The target, a YlbF family regulator from Coprobacillaceae: MNEKIDNLVCAIKEDQRYINFIEASKLLEREDVHQLLIQYQTVLSKLNELKQFDQYIDNSKIRKELKDIKMQMASDDIIQNYYQCYHELNDLLAHVTHIVFNGISDSLDMTGINL

The starting design, an 85-residue minibinder: DKKKKKKLYKKLFKVILKLEIEILILQEKIVYKKNRKKFKKLLKKLKKTMEKLVKAADNEEEAKKYIKEIKEIKKEVKKLLPLPS

Predicted complex (target, then binder):
């Protein structure tokens, strides 16, 4: 019983999709990419703060800034590779979850509970 | 034994969900410094809700409730990561 549990975890961590995602995550720590991610989170935080006050305040400048940052992220190969690796790892985990959960219940939609 | 097999699948399910939390914890370094406390709180809430799902997995109505909660928490977690939503 415990042997099967340990084997499943080891098999996932040895899968190329897991390895690729972990490597992609480390590449996001590179200073130039990390600074873009910081800019994104900063602008998002500003926008959410303004929305919280339900503003008659014009936020079009911040929305434009957010759009520009998203376009930079969309053209960044390291960020796009992270998205692809995330998608592939999530597909693996969703497949394993589907098999395992069917052993418990086959009537529930488990889509969206993984990464 | 059907009951023993179902108990094994519950343990496997629990381990898979724990692994997913571990993967998300590894992402903390790419979370903006000001959001890390919120990120940690969300992961703690996610872990607790996943544990409830494991216990309730053979009760369809209760499991649906926790699945919905997990999806909502994951949506908030993904806002803190550079992930497709």
């Amino acid at each position: 019983m415990n042997e099967k549990i340990d084997n499943l975890v080891c098999a996932i961590k040895e899968d190329q999709r897991y390895i690729n995602f972990i490597e992609a995550s480390k590449l996001l720590e590179r200073e130039d990419v990390h600074q873009l991610l910081i800019q994104y989170q900063t602008v998002l935080s500003k926008l959410n703060e303004l929305k919280q006050f339900d503003q008659y305040i014009d936020n079009s400048k911040i929305r434009k800034e957010l759009k520009d940052i998203k376009m930079q992220m969309a053209s960044d190969d390291i960020i796009q590779n992270y998205y692809q690796c995330y998608h592939e790892l999530n597909d693996l985990l969703a497949h394993v979850t589907h098999i395992v959960f069917n052993g418990i219940s086959d009537s529930l939609d488990m889509t969206g509970i993984n990464l | 034994d059907k009951k023993k097999k179902k108990k094994l699948y519950k343990k496997l399910f629990k381990v898979i969900l724990k692994l997913e939390i571990e993967i998300l914890i590894l992402q903390e370094k790419i979370v903006y410094k000001k959001n890390r406390k919120k990120f940690k709180k969300l992961l703690k809430k996610l872990k607790k809700t996943m544990e409830k799902l494991v216990k309730a997995a053979d009760n369809e109505e209760e499991a649906k409730k926790y699945i919905k909660e997990i999806k909502e928490i994951k949506k908030e977690v993904k806002k803190l990561l550079p992930l497709p939503s």

The binder's first helix lies across a largely hydrophobic target surface that includes I5, I12, F21, V100 and I104. Its third helix follows the target's tail from L108 to L115, and its end loop meets target Y82, Y83 and Y86.

All structures and binding effects here are computed predictions, not measurements. Mutations are always in the binder and are made on the parent sequence, the best design so far.

## Variant 1

What follows from L to W at position 19 and M to N at position 50? Binder L19 rests on target I12, while M50, in the second helix, grazes target I113.

The pair is expected to hurt and is dropped. W19 reaches target I12, K13, Y18 and L93, but N50 has no stable partner, and binder F13 and I16 lose target I113 and L8, respectively. The bulky ring may displace the first helix, or asparagine may disturb hydrophobic packing.

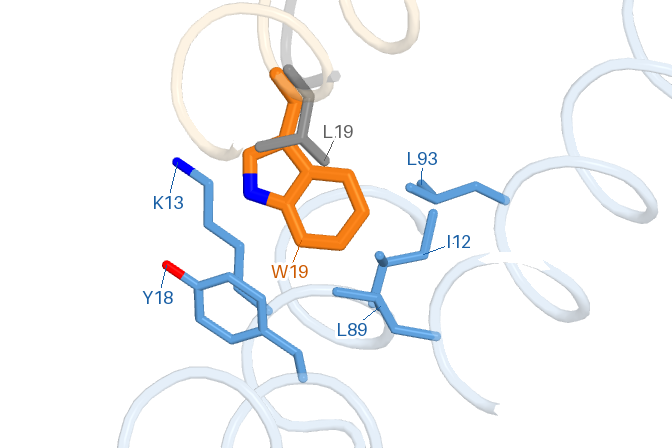
L to W at position 19 near target I12, K13, Y18 and L93, with the old side chain gray, the new one orange and target residues blue. In every panel, a dashed line is a polar contact in that particular model; the text goes by what most predictions agree on, which may be fewer bonds.

## Variant 2

Binder I30 touches target L28 and Y82, and L83 touches target Y82 and Y86. How do I to H at position 30 and L to F at position 83 fare?

This variant outperforms the starting design in silico and becomes the parent sequence. H30 keeps both partners and hydrogen-bonds to the side chain and backbone of target S25, while F83 adds target Y83. Satisfying a polar group and fitting a ring among tyrosines could each contribute.

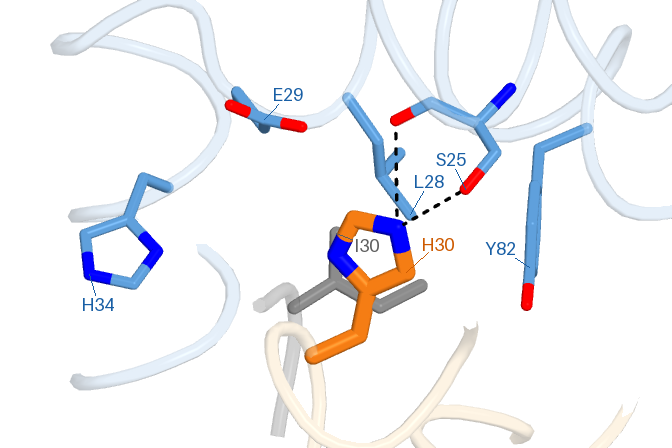
I to H at position 30, with target S25, L28 and Y82.

## Variant 3

What about L to H at position 24 with Q to L at position 27? Binder L24 contacts target L115, and Q27 lies against target F21 while hydrogen-bonding to target S25 and Y82.

The variant underperforms in silico, so the parent sequence stays. H24 gains a hydrogen bond to target Y86, but L27 only packs against target Y82 and Y86. Losing glutamine's hydrogen bonds is a plausible cost, though the histidine may share responsibility.

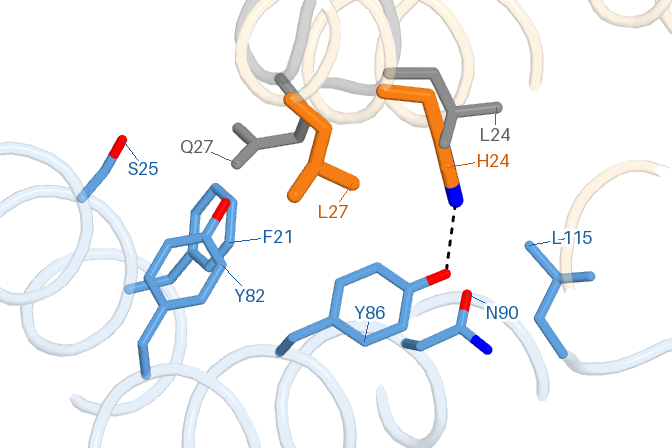
Q to L at position 27 and L to H at position 24, with target S25, Y82, Y86 and L115.

## Variant 4

Binder E20 touches target L93 and hydrogen-bonds to target N114; P82 touches target L37 and bonds through its backbone to target Y83. What do E to T at position 20 and P to G at position 82 do?

Together they are expected to help, and both are carried forward. The hydrogen bonds survive without the L93 and L37 contacts, and binder L17 now meets target I113. Threonine may suit these hydrophobic surroundings better than a charge, or glycine may let the loop settle.

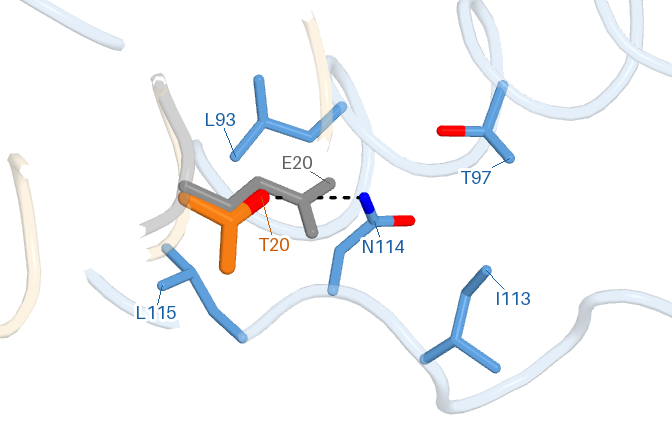
E to T at position 20, with target L93, I113 and N114.

## Variant 5

How does the design respond to F to L at position 13 and A to F at position 63? Binder F13 nestles among target T97, F101, I104, M110 and I113, whereas A63 hardly reaches target L108.

It underperforms in silico, and neither mutation stays. L13 retains only target I104, F63 meets target F101, L108 and M110, and binder T20 loses target N114. The added ring may shift the target's tail, although its effect is not isolated.

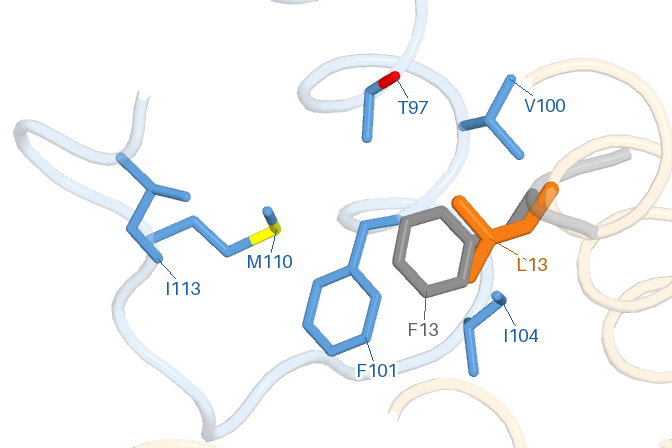
F to L at position 13, with target F101, I104 and M110.

## Variant 6

Binder I25 has no lasting target contact, and F83 sits against target Y82, Y83 and Y86. What comes of I to A at position 25 and F to I at position 83?

Predicted binding is about the same, leaving the parent sequence in place. A25 also lacks a partner, and I83 keeps all three tyrosines, suggesting that this patch does not demand a ring.

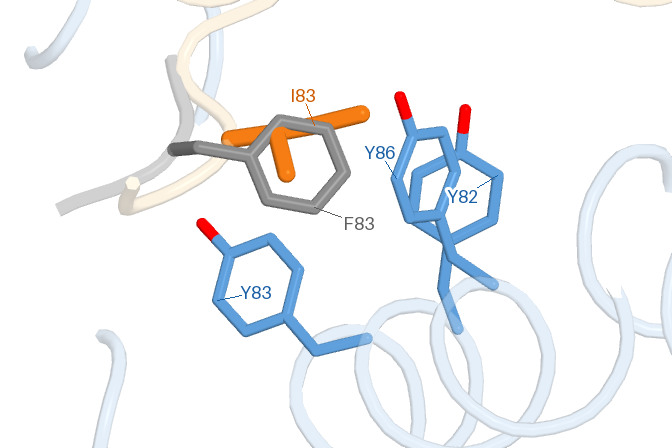
F to I at position 83, with target Y82, Y83 and Y86.

## Variant 7

What is the effect of Y to A at position 32 and K to R at position 71? Binder Y32 contacts target I38, Q41 and T42; K71 touches target G112 and bonds to the backbone of target T111.

The variant roughly ties in silico and is not kept. R71 adds hydrogen bonds and a salt bridge to target D109, while A32 retains target I38 and a backbone bond to target Q41. The extra polar contacts may do little more than replace bonds to water.

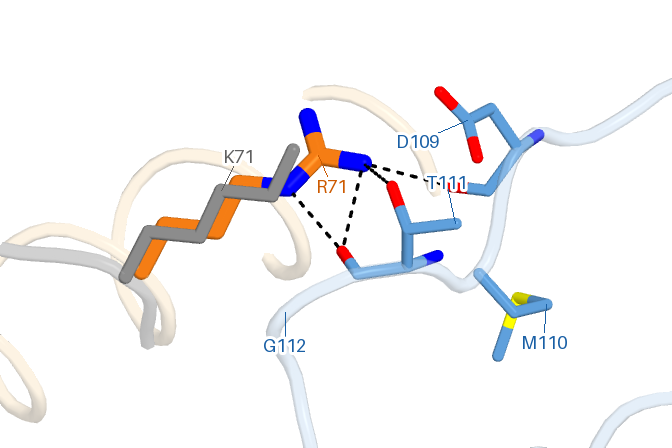
K to R at position 71, with target D109, T111 and G112.

## Variant 8

Binder F13 occupies the patch around target F101, and K79 brushes target L44. What happens with F to L at position 13 and K to F at position 79?

Little change is expected, and the parent sequence stands. L13 holds only target F101, while F79 lies against target L44 and N48. Either leucine is adequate here or the new packing offsets a loss.

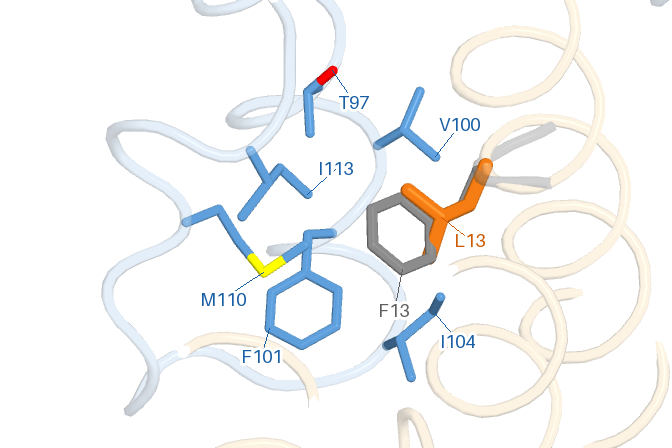
F to L at position 13, with target T97, F101 and I104.

## Variant 9

How do Q to E at position 27 and K to R at position 74 compare with the parent sequence? Binder Q27 hydrogen-bonds to target S25 and Y82, and K74 to the backbone of target G112, N114 and L115.

They come out about level in silico and are set aside. E27 preserves both bonds, probably because it shares glutamine's shape. R74 bonds only to target L115 but still lies along the tail, which may suffice.

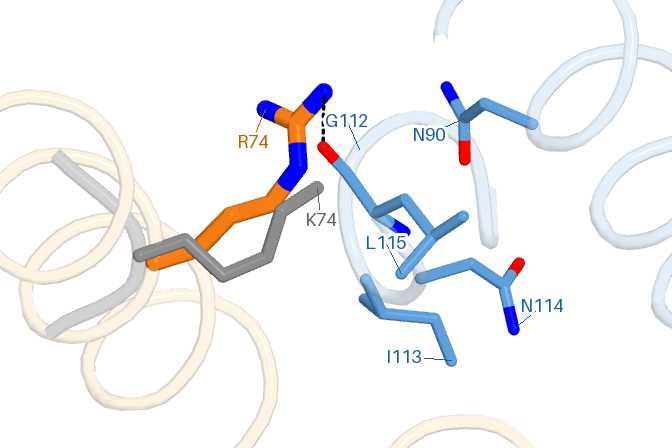
K to R at position 74, with target G112, N114 and L115.

## Variant 10

Binder Y32 covers target I38, Q41 and T42, and F83 meets the target's three clustered tyrosines. What if Y to A at position 32 accompanies F to I at position 83?

The pair is expected to be roughly neutral and is not adopted. A32 keeps target I38 and its backbone bond to target Q41, and I83 keeps the tyrosines. Neither binder ring appears essential.

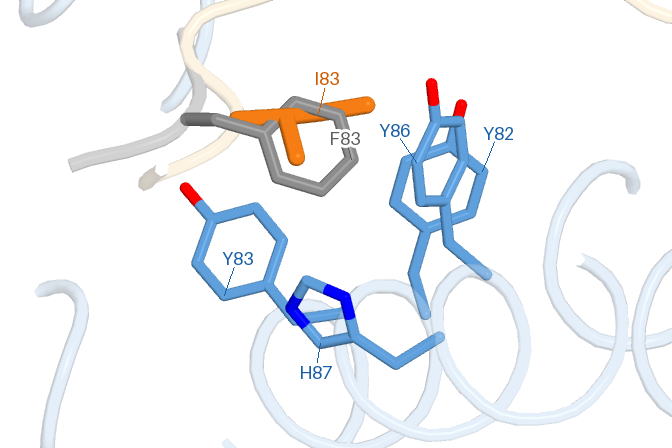
F to I at position 83, with target Y82, Y83, Y86 and H87.

## Variant 11

What results from M to F at position 50 and K to R at position 74? Binder M50 skims target I113, while K74 bonds to the backbone of the target's tail.

Computed performance barely moves, so the parent sequence remains. F50 is still at the edge of target I113, and R74 bonds to the backbone of target G112 and L115. Arginine seems able to stand in as a long, flexible hydrogen-bond donor.

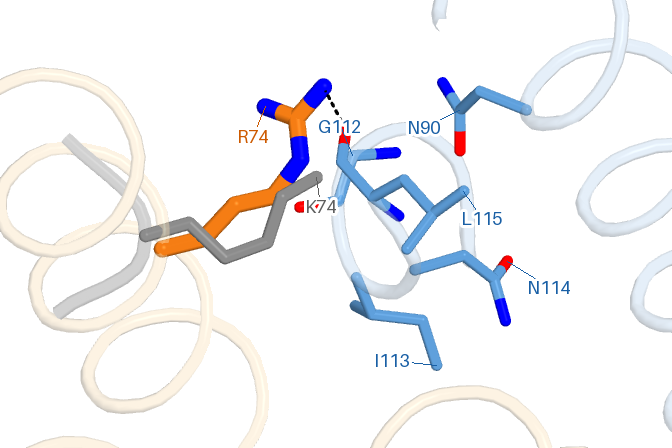
K to R at position 74, with target G112, I113 and L115.

## Variant 12

Binder L8 lightly touches target M1 and K4, and Q27 bonds to target S25 and Y82. Where do L to F at position 8 and Q to E at position 27 lead?

They lead to a near tie in silico, and neither is retained. F8 settles against target M1 and K4, and E27 maintains the hydrogen bonds. The start of the target chain may be too mobile to reward extra packing.

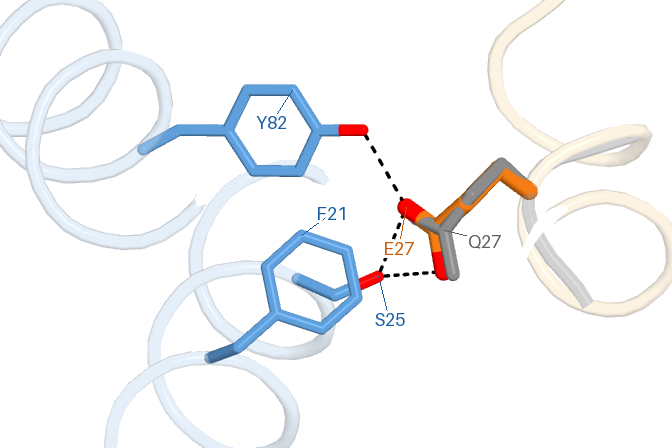
Q to E at position 27, with target F21, S25 and Y82.

## Variant 13

How does F to M at position 13 fare alongside K to M at position 64? Binder F13 spans target T97, F101, I104, M110 and I113, and K64 leans on target L108.

No clear difference is predicted, and the parent sequence holds. M13 contacts target T97, V100 and F101, while M64 keeps target L108. Flexible methionine probably supplies enough nonpolar surface at both sites.

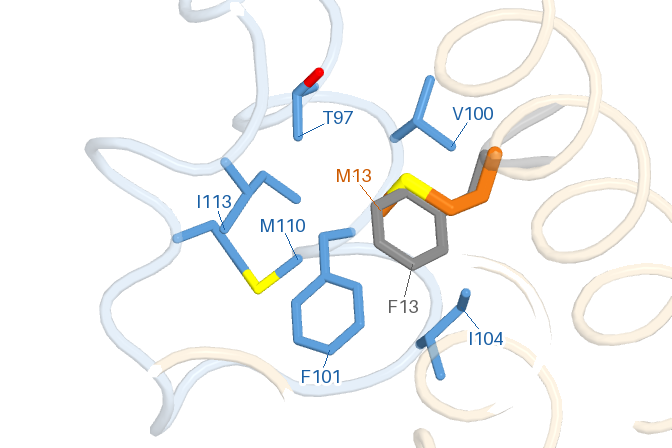
F to M at position 13, with target T97, V100 and F101.

## Variant 14

With binder F13 beside target F101 and K64 against target L108, what do F to L at position 13 and K to E at position 64 bring?

The variant performs much like the parent sequence in silico and does not replace it. L13 touches target I104 and M110, and E64 scarcely reaches target L108. Leucine is tolerated again, which casts suspicion on binder F63, or its pairing with L13, in variant 5.

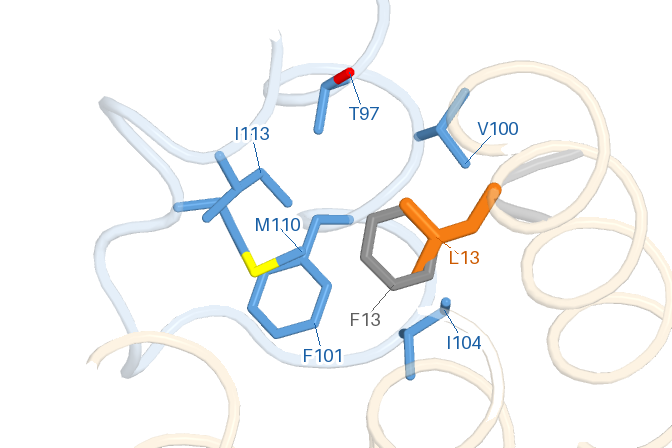
F to L at position 13, with target I104, M110 and I113.

## Variant 15

What follows K to M at position 11 and K to W at position 74? Binder K11 rests on target M1 and I5, and K74 bonds to the backbone of target G112, N114 and L115.

These mutations are expected to hurt severely and are discarded. M11 keeps its partners, whereas W74 lies on the tail with none of lysine's hydrogen bonds, and contacts along the first helix rearrange. The lost bonds are the likeliest cause, though neither mutation is tested alone.

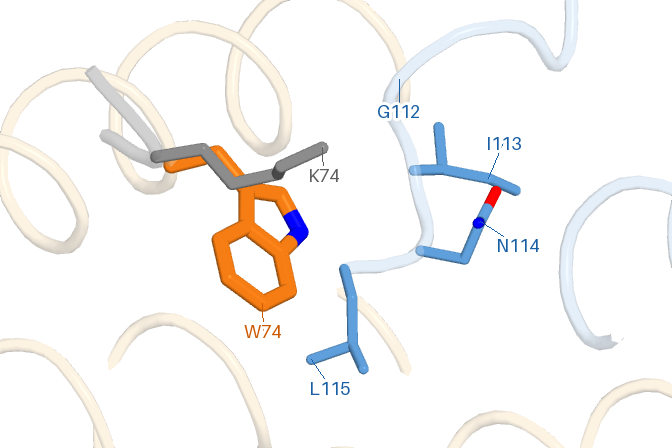
K to W at position 74, with target G112, I113, N114 and L115.

## Variant 16

Binder F13 sits in the patch around target F101, and L19 contacts target I12. What about F to I at position 13 with L to V at position 19?

Modelled binding is essentially unchanged, and the parent sequence is kept. I13 meets target T97, V100 and F101, while V19 only grazes target V9 and I12. Both sites seem to accept a smaller hydrophobic side chain.

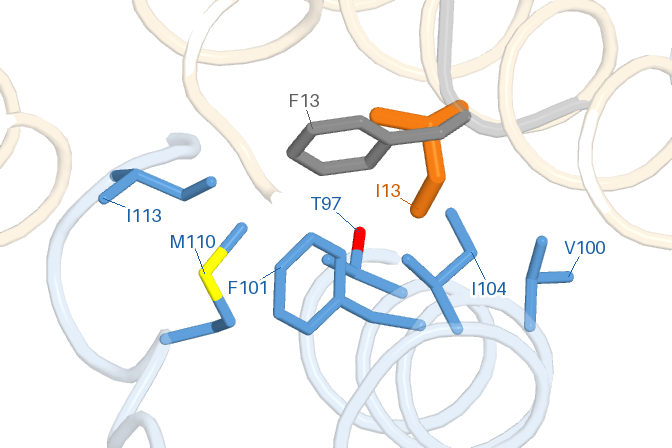
F to I at position 13, with target T97, V100 and F101.

## Variant 17

How do Y to F at position 9 and K to R at position 71 perform? Binder Y9 lies over target V100, G103 and I104, and K71 bonds to the backbone of target T111.

They roughly match the parent sequence in silico and are left out. F9 keeps the same partners, so the hydroxyl looks dispensable. R71 again forms a salt bridge with target D109 without evident benefit.

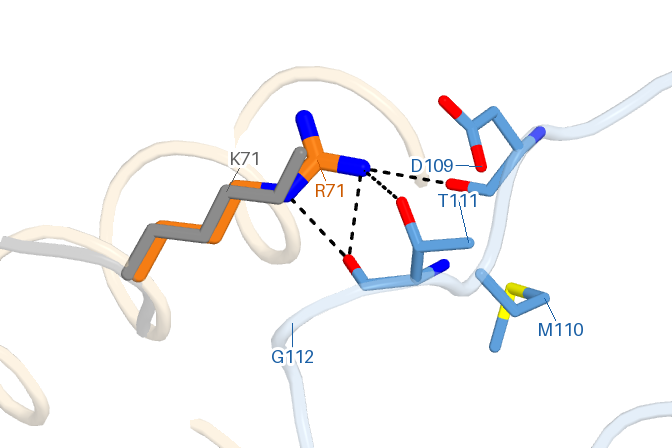
K to R at position 71, with target D109, T111 and G112.

## The design and its target

The best design overall is variant 4: DKKKKKKLYKKLFKVILKLTIEILILQEKHVYKKNRKKFKKLLKKLKKTMEKLVKAADNEEEAKKYIKEIKEIKKEVKKLLGFPS

It outperforms the start in silico, with a confidently predicted interface. It carries E to T at position 20, I to H at position 30, P to G at position 82 and L to F at position 83. These arrive in pairs, so none earns individual credit.

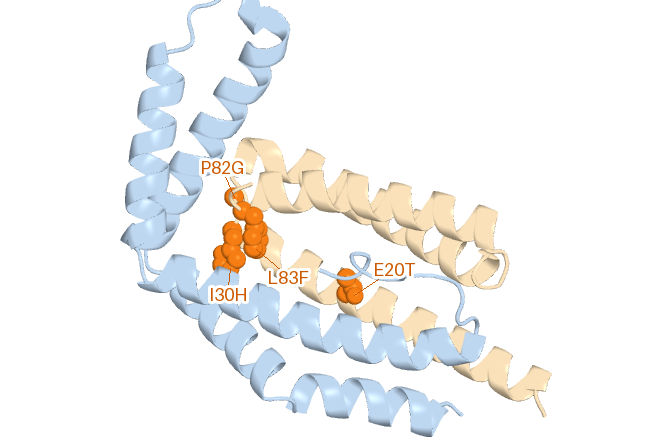
The final complex, with the target pale blue, the binder pale orange and side chains that differ from the start as orange spheres.

The predictions favor a hydrophobic face on the binder's first helix, at positions 9, 12, 13, 16, 19 and 23. Position 13 can take F, M, I or, in most pairings, L, and position 19 takes L or V. In the end loop, G82 followed by F or I suits the target's tyrosine cluster.

They also favor well-placed hydrogen bonds: binder T20 to target N114, Q or E at position 27 to target S25 and Y82, binder H30 to target S25, and K or R at position 74 to the backbone of the target's tail. Extra contacts at binder positions 8, 71 and 79 bring no clear predicted gain.

The changes to avoid, each inferred from paired mutations, are tryptophan at position 74 above all, then large rings at positions 19 or 63 and a nonpolar side chain at position 27.